User: One glutamine on a helix of this DUF2623 family protein from Burkholderiaceae is touched by both chains of an antibody Fv. How do mutations in the Fv affect that site?

Target: MTQRTNMATTLFEVGFQAGLDADEAPDAFDMSRYKQHYVLGFVVGRSIVESGQRASRMAGAAMAGELGARYSLPLDLLLVELEFSLEQKEKVRSSYEKITEGAKNG

Starting Fv: VH: EVQLQQSGGELAKPGASVKMSCKSSGYAFTDFLSHWAKQAAGAGLEWIGYIFAGNGNTAYNAAFKGKATLAADKSSSTAYMAAAALTSEDSAVYYCARITKFTESYWGQGTTLTVSS VL: DVLMTQAPLTLPVSLGDQASISCRSSQALDYGNYGSFVEWYLQKPGQSPALLIYKASNRASGVPDRFSGSGSGTDFTLKISRVEAEDLGVYYCFQNLRTPFTFGGGTKLEIK

Co-folded model of the target and the binder:
């Protein structure tokens, strides 16, 4: 069962590959020029790279939450579109909220 | 119906260049990666690279950097591969493909390049 | 680069036999619930590669249910429950997670 339109699915896939191939995550200004599902795919691709580099799926989930917040992806969209385990999604949420909570207090 | 129609076979001399094309129909060309692969006679398949027509971004197999150059023309839904400084080792069938992770992939019919020494 | 190692190189069968082709990757090709990023192709003589399986186990449209793919992590298998004459050709596994994308060396399915 797909949760995306055909166009959203194709943008997600292109972003996903871009995230896998990138040397590092660009800043939020650079990412603001892309459509939401491309950015979502990019975040997932970076999560995979981080999980491999750290040998930790939870580290990958933390990065997904952090980047999702920095790139202003809605948290509910991020959690719905990620095909992560429940434990990973909890880490996504907590990492996301650390960033958004820090911005409020700052 | 998804179709990738490749240009006709090429005969080239060593040292020359070639540019082959891949015209797409039945899908939104700018929404997908266009991939290229090489298959020398009697050999397996080797991935060359991709281009995203939506923004022009490319990725290359290191073995083909400096040999192959990928381009795309949005207005004609056509992907191109150019190969330079040809040698007999470049003789092969070259495929374009719409390769995806989450849906089905589709391949062109191939373009045969023969580099005669 | 992810190395994809296929076995066997040549698989002689009789029509109606079950056939099994293995593919091992040098790195894990799965992540979370996204599955494994492995495809299987059949290339018949004189033809371009034709997709059989994507994401390790999903049959492409029009592919008969005698074809099945399985595996996760680094070990993947394609099975043909009853080989037919139209199934003869060279089978390739392919990973499409990490650039450069890489193919296995191929397995030629042929009549004994």
């Amino acid at each position: 069962m797909t949760q995306r339109t055909n166009m959203a699915t194709t943008l997600f896939e292109v972003g996903f590959q871009a995230g896998l191939d990138a040397d590092e995550a660009p800043d939020a200004f650079d990412m603001s020029r892309y459509k939401q599902h491309y950015v979502l795919g990019f975040v997932v691709g970076r999560s995979i790279v981080e999980s491999g580099q750290r040998a930790s799926r939870m580290a990958g989930a933390a990065m997904a939450g952090e980047l999702g917040a920095r790139y202003s992806l809605p948290l509910d969209l991020l959690l719905v579109e990620l095909e992560f385990s429940l434990e990973q999604k909890e880490k996504v949420r907590s990492s996301y909220e650390k960033i958004t909570e820090g911005a409020k207090n700052g | 119906e998804v179709q990738l129609q490749q240009s006709g076979g090429e005969l080239a001399k060593p040292g020359a260049s070639v540019k082959m094309s891949c015209k797409s129909s039945g899908y939104a060309f700018t929404d997908f990666l266009s991939h290229w692969a090489k298959q020398a006679a009697g050999a397996g398949l080797e991935w060359i690279g991709y281009i995203f027509a939506g923004n022009g971004n490319t990725a290359y197999n290191a073995a083909f950097k400096g040999k192959a150059t990928l381009a795309a023309d949005k207005s004609s839904s056509t992907a191109y591969m150019a190969a330079a400084a040809l040698t007999s080792e470049d003789s092969a069938v070259y495929y374009c493909a719409r390769i995806t992770k989450f849906t089905e992939s589709y391949w062109g019919q191939g373009t045969t390049l023969t580099v005669s020494s | 680069d992810v190395l994809m190692t296929q076995a066997p190189l040549t698989l002689p069968v009789s029509l109606g036999d079950q056939a099994s082709i293995s593919c091992r990757s040098s790195q894990a090709l799965d992540y979370g619930n996204y599955g494994s990023f492995v495809e299987w192709y059949l290339q018949k003589p004189g033809q371009s590669p034709a997709l059989l399986i994507y994401k390790a186990s999903n049959r492409a449209s029009g592919v008969p249910d005698r074809f099945s793919g399985s595996g996760s992590g680094t070990d993947f298998t394609l099975k043909i429950s009853r080989v037919e004459a139209e199934d003869l050709g060279v089978y390739y596994c392919f990973q499409n997670l990490r650039t450069p994308f890489t193919f296995g060396g191929g397995t030629k399915l042929e009549i004994k």

Advisor: The glutamine is Gln17, on a helical face running from Thr10 to Asp21. Numbering is sequential along each chain; antibody residues carry VH or VL, and all others are the target's. Every structure and binding effect here is calculated, with nothing measured. Each variant is compared with the parent, the best design so far.

User: What do VH p.Phe52Tyr and p.Ala53Pro do in CDR-H2?

Advisor: Computed binding holds about level, so the parent stays. VH Tyr52 keeps the packing on Val14 and adds Tyr38, while VH position 53 makes no lasting contact either way. VL Tyr31 loses Ser47 and Phe84, perhaps offsetting the gain.

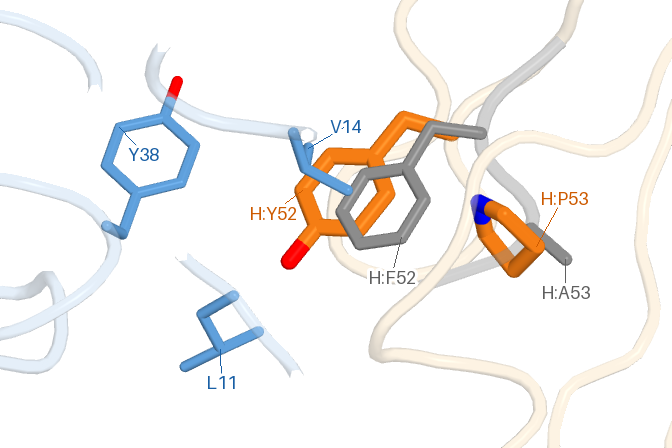
VH p.Phe52Tyr and p.Ala53Pro near Leu11, Val14 and Tyr38, with old side chains gray, new ones orange and target residues blue. Only one of the repeated predictions is pictured each time, with dashes for its possible hydrogen bonds; the description keeps to bonds found in a majority of the models.

User: And VH p.Phe102Tyr in CDR-H3 with VL p.Asn96Tyr in CDR-L3?

Advisor: Computed binding goes down. In the parent, VH Phe102 lies against Phe12, Glu13 and Phe16, and VL Asn96 grazes Gln17. The variant cannot be placed reliably, so contacts cannot explain the drop.

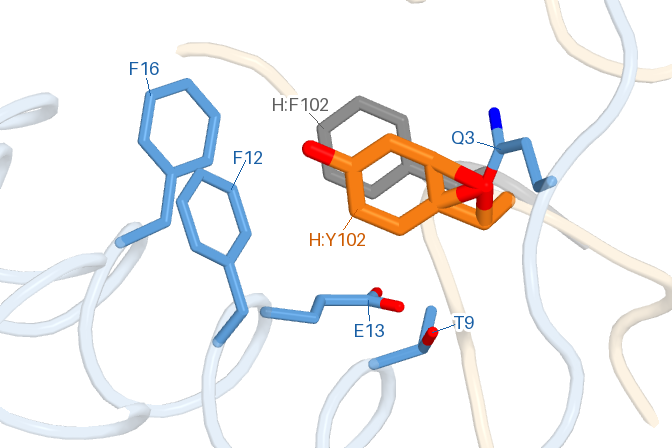
VH p.Phe102Tyr with Thr9, Phe12, Glu13 and Phe16.

User: What about VH p.Phe32Ile in CDR-H1, VL p.Asn33Phe in CDR-L1 and VL p.Leu97Arg?

Advisor: That variant is inferior by the score. VH Ile32 still meets Thr10, but VL Phe33 trades Glu83 for Phe84, and VL Arg97 only brushes Leu20, where leucine packed. The Fv shifts, losing hydrogen bonds to Ser47 and Asp21.

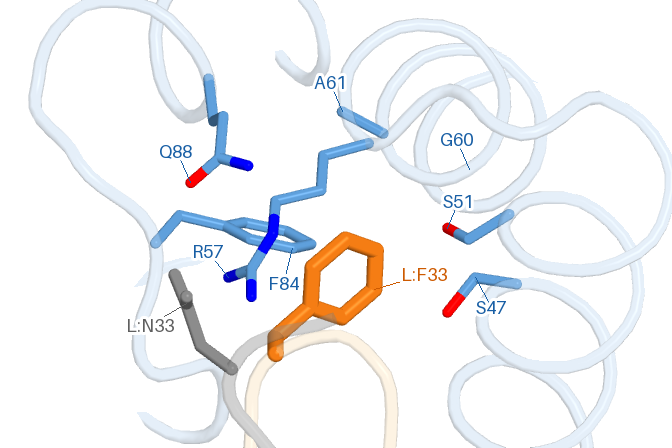
VL p.Asn33Phe near Ser47, Arg57 and Phe84, with the old binder overlaid on the new pose.

User: How do VL p.Tyr31His, p.Tyr34Phe and p.Leu97Ile fare?

Advisor: Computed binding is essentially unchanged, and the parent stays. VL His31 keeps Ile48 but loses Ser47 and Phe84. Lacking a hydroxyl, VL Phe34 gives up hydrogen bonds to the Glu81 and Glu83 backbone and rests on Val44 and Ile48. VL Ile97 adds Phe16 and a backbone hydrogen bond to Gln17, which may compensate.

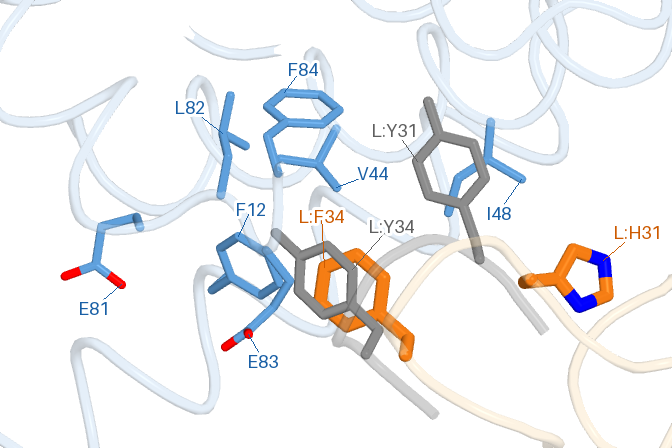
VL p.Tyr34Phe and p.Tyr31His near Val44, Ile48, Glu81 and Glu83.

User: Suppose VH p.Thr100Ile joins VL p.Gly32Ser and p.Asn33His.

Advisor: Computed binding falls. VL Ser32 gains a hydrogen bond to Arg57, and VL His33 keeps Glu83, but VL Tyr34 stops packing there. VH Ile100 hardly reaches Glu13, which threonine lay against; a wholly nonpolar side chain may suit that acidic neighbour less.

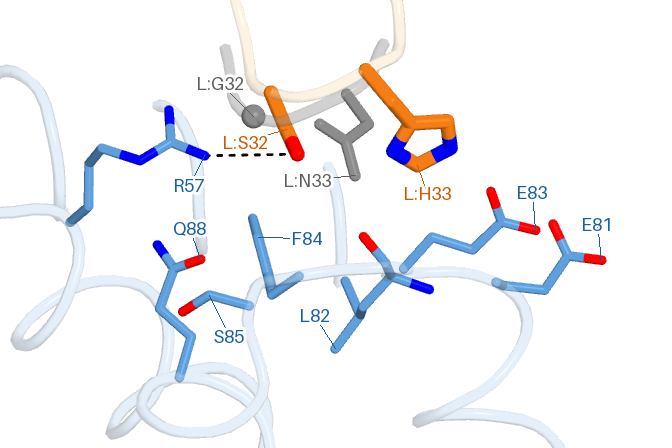
VL p.Asn33His and p.Gly32Ser near Arg57, Glu81 and Glu83.

User: What happens with VH p.Lys101Trp and p.Phe102Ile?

Advisor: By the score, the pair is inferior, and no dependable pose emerges. In the parent, VH Lys101 packs against Glu13 and Phe16 and hydrogen-bonds to Gln17 and, through its backbone, Glu13. A rigid, uncharged indole may fit poorly there, but the neighbouring aromatic ring disappears too.

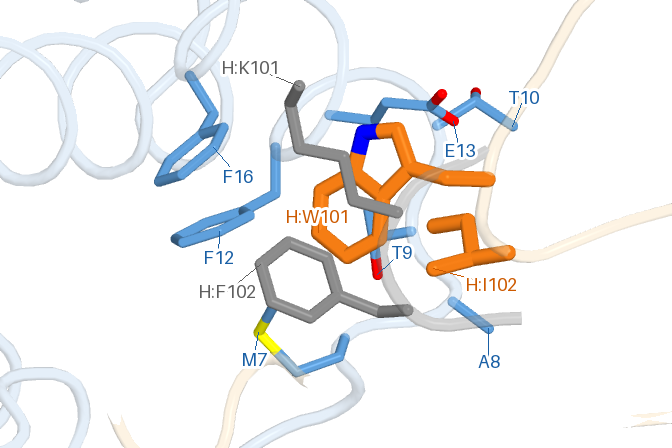
VH p.Lys101Trp and p.Phe102Ile with Phe12, Glu13 and Phe16.

User: And VH p.Lys101Thr with VL p.Asn96Ser?

Advisor: Computed binding goes down sharply, again with an uncertain pose. Threonine lacks the reach and charge of lysine, which plausibly matter between Glu13 and Gln17. VL position 96 also borders Gln17 and may share responsibility.

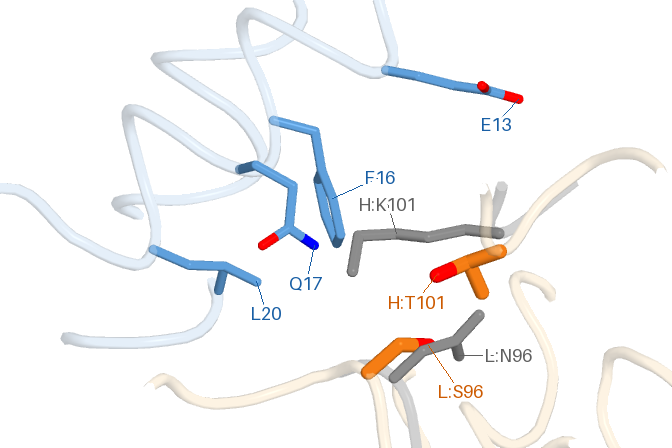
VH p.Lys101Thr and VL p.Asn96Ser with Glu13, Phe16 and Gln17.

User: What comes of VH p.Asn55Asp with VL p.Asn33Lys?

Advisor: Computed binding goes up by a large margin, and this becomes the parent. VH Asp55 packs against and hydrogen-bonds to the target's Tyr34, which asparagine only grazed. VL Lys33 retains Glu83 and adds a salt bridge to Glu81, plus hydrogen bonds involving the backbone at Val80, Glu81 and Glu83. A long cation suits this acidic stretch, and a carboxylate accepts a tyrosine hydroxyl well, so both may contribute.

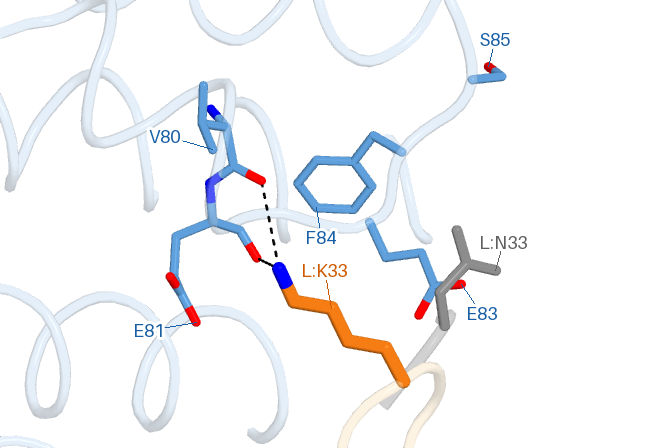
VL p.Asn33Lys beside Val80, Glu81 and Glu83.

User: From there, what do VL p.Tyr31Thr and p.Leu97Ile do?

Advisor: The variant is on a par by the score and is not kept. VL Thr31 only skims Ile48, where tyrosine packed, and VL Ile97 loses Leu20 while keeping its backbone bond to Gln17. Those contacts seem dispensable here.

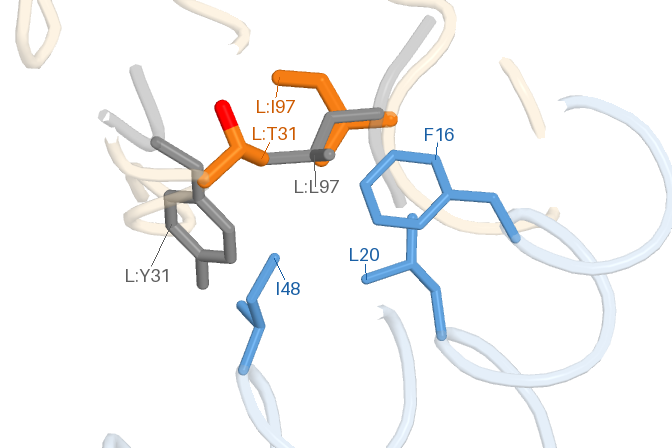
VL p.Tyr31Thr and p.Leu97Ile near Phe16, Leu20 and Ile48.

User: How about VH p.Phe102Ile with VL p.Lys33Arg?

Advisor: Computed binding drops. VH Ile102 holds Glu13 but loses Phe12. VL Arg33 forms salt bridges with both Glu81 and Glu83, yet lacks the backbone hydrogen bonds that lysine had. An extra salt bridge does not guarantee a better prediction.

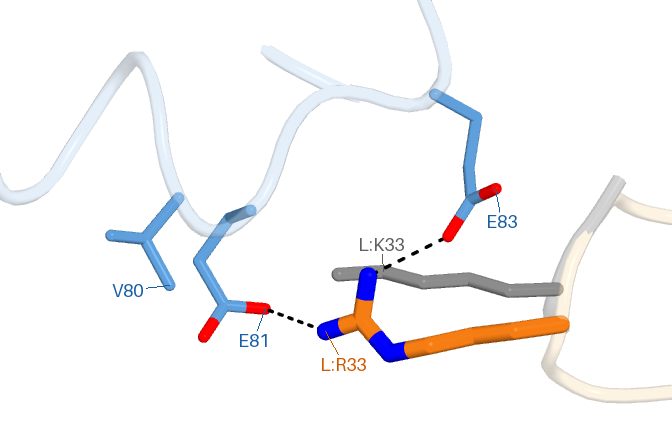
VL p.Lys33Arg beside Val80, Glu81 and Glu83.

User: And VH p.Gly54Phe with p.Asn57Lys?

Advisor: This variant is superior by the score and takes over as parent. Glycine had no stable contact, whereas VH Phe54 lies against the target's Arg33 and Tyr34, both natural partners for an aromatic ring. VH Lys57 only brushes that tyrosine, as asparagine did. The ring is the likelier cause, though neither mutation is tested alone.

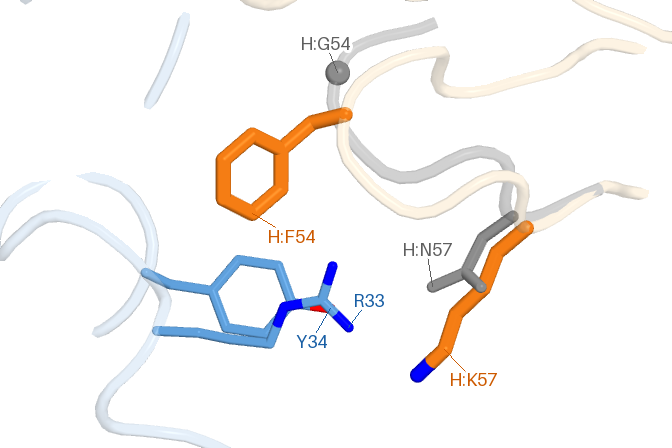
VH p.Gly54Phe and p.Asn57Lys beside the target's Arg33 and Tyr34.

User: What of VH p.Phe32His, VH p.Phe52Tyr and VL p.Leu97Ser?

Advisor: Computed binding rises, and all three are carried forward. Their own contacts hardly explain it: VH His32 still meets Thr10, VH Tyr52 still covers Val14 and Tyr38, and VL Ser97 keeps the backbone bond to Gln17. Elsewhere, VH Phe102 and VL Tyr34 gain Phe16, and VL Tyr31 gains Leu20. That packing may outweigh lost contacts with Asp21 and Arg33.

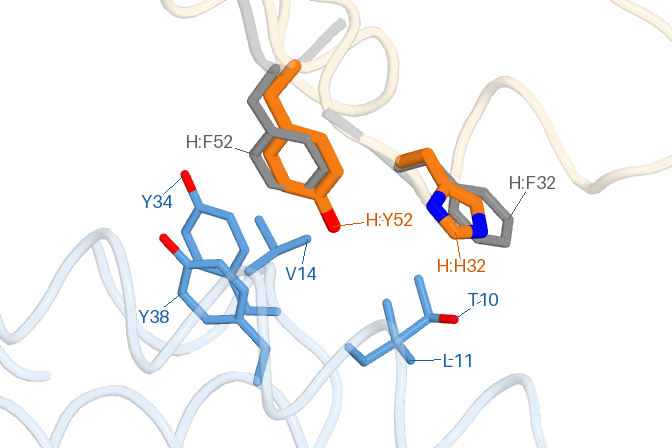
VH p.Phe52Tyr and p.Phe32His near Thr10, Val14 and Tyr38.

User: What follows from VL p.Ser97Gln and p.Thr99Val?

Advisor: Down goes computed binding. VL Gln97 loses the backbone bond to Gln17, and VL Val99 loses threonine's hydrogen bonds and packing at Asp21. Valine has a similar shape but no hydroxyl to offer the carboxylate. Between them, VL Arg98 also lets go of Leu20.

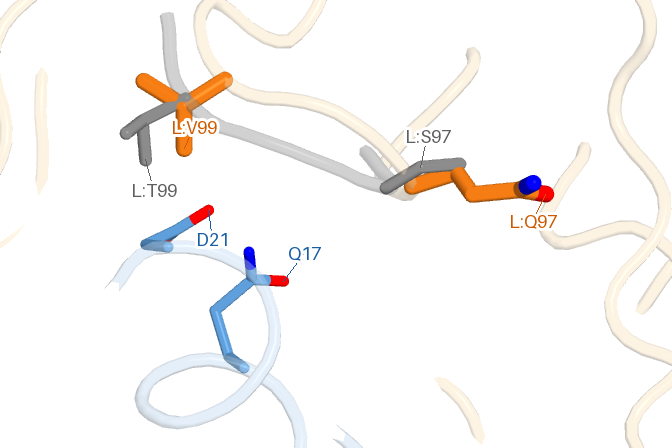
VL p.Thr99Val and p.Ser97Gln near Gln17 and Asp21.

User: And VH p.Phe102Met with VL p.Lys33Asn?

Advisor: The result is inferior by the score. VH Met102 keeps Phe12 and Glu13 but misses Phe16. Neutral, shorter VL Asn33 retains Glu83 while losing the salt bridge and backbone bond to Glu81. Either loss could matter.

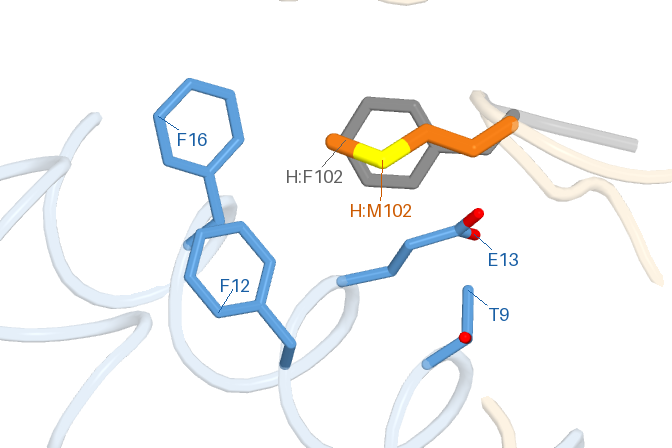
VH p.Phe102Met near Phe12, Glu13 and Phe16.

User: How do VH p.Asp55Arg and p.Phe102Ile fare?

Advisor: Computed binding falls steeply. VH Arg55 loses the hydrogen bond to the target's Tyr34 and brings positive charge close to the target's Arg33, probably causing repulsion. VH Ile102 leaves Phe12, Glu13 and Phe16 for Thr9, so two separate patches suffer together.

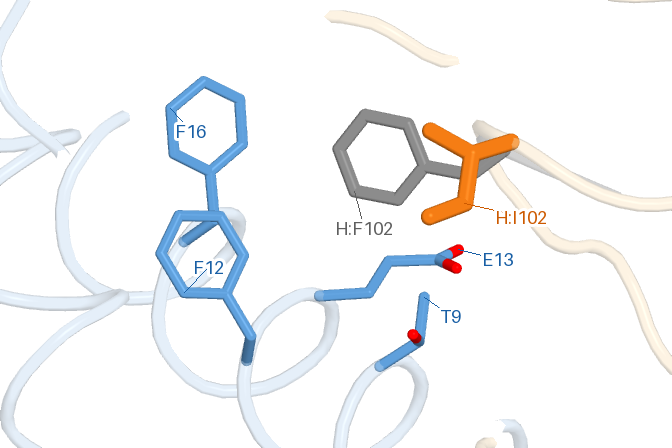
VH p.Phe102Ile with Thr9, Phe12, Glu13 and Phe16.

User: What about VH p.Asp31Asn with p.Asp55Glu?

Advisor: The score marks this variant as inferior. VH Asn31 keeps aspartate's contact with Leu11, and VH Glu55 preserves both the hydrogen bond and packing at the target's Tyr34. Only the packing of VL Arg98 on Leu20 disappears, leaving the drop largely unexplained.

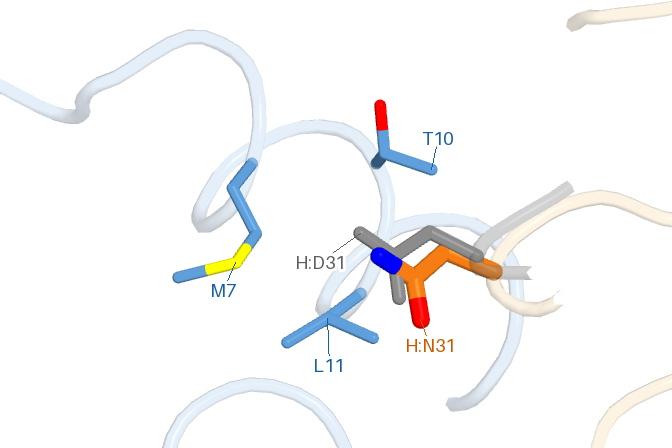
VH p.Asp31Asn near Met7, Thr10 and Leu11.

User: And VH p.Tyr52Asn with VL p.Tyr31Ile and p.Gly32Thr?

Advisor: Computed binding declines. VH Asn52 scarcely touches Val14 and Tyr38, which the ring covered. VL Ile31 loses Leu20 and Ile48, although VL Thr32 picks up Ile48 where glycine only grazed Glu83. Since threonine was tolerated at VL position 31 earlier, the missing VH ring is the stronger suspect.

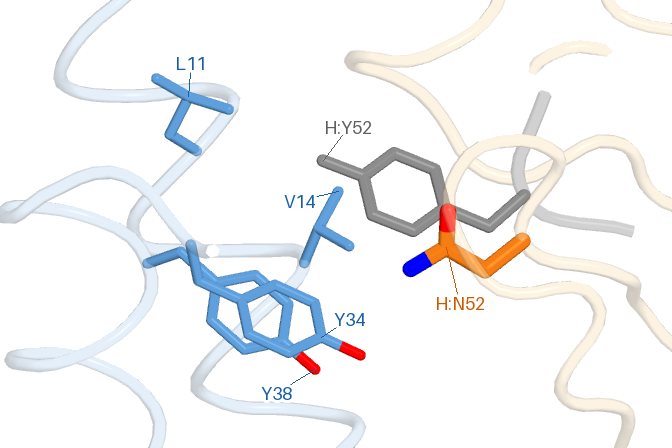
VH p.Tyr52Asn near Val14, Tyr38 and the target's Tyr34.

User: Which design comes out best, and what does this target want?

Advisor: The best carries VH p.Phe32His, p.Phe52Tyr, p.Gly54Phe, p.Asn55Asp and p.Asn57Lys with VL p.Asn33Lys and p.Leu97Ser. Its computed binding is far above that of the start, and its interface is confidently modelled.

Final Fv: VH: EVQLQQSGGELAKPGASVKMSCKSSGYAFTDHLSHWAKQAAGAGLEWIGYIYAFDGKTAYNAAFKGKATLAADKSSSTAYMAAAALTSEDSAVYYCARITKFTESYWGQGTTLTVSS VL: DVLMTQAPLTLPVSLGDQASISCRSSQALDYGKYGSFVEWYLQKPGQSPALLIYKASNRASGVPDRFSGSGSGTDFTLKISRVEAEDLGVYYCFQNSRTPFTFGGGTKLEIK

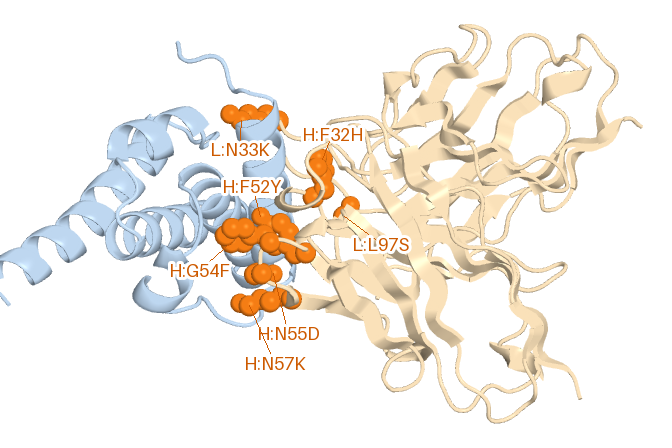
The whole final complex, with the target pale blue, the Fv pale orange and side chains that differ from the start as orange spheres.

At the centre, the predictions favor VH Lys101 spanning Glu13 and Gln17, with VH Phe102 against Phe12 and Phe16. Every variant replacing either does worse, though always alongside another mutation.

On one flank, they favor lysine at VL 33 for Glu81 and Glu83. On the other, they favor an aromatic ring at VH 52 over Val14 and Tyr38, and phenylalanine at VH 54 with aspartate at VH 55 for the target's Tyr34. The hydroxyl of VL Thr99 suits Asp21, while VL 31 and 97 tolerate several side chains.

The predictions argue against arginine at VH 55 beside the target's Arg33, against giving up the charge at VH 101 or VL 33, and against losing the rings at VH 52 and 102.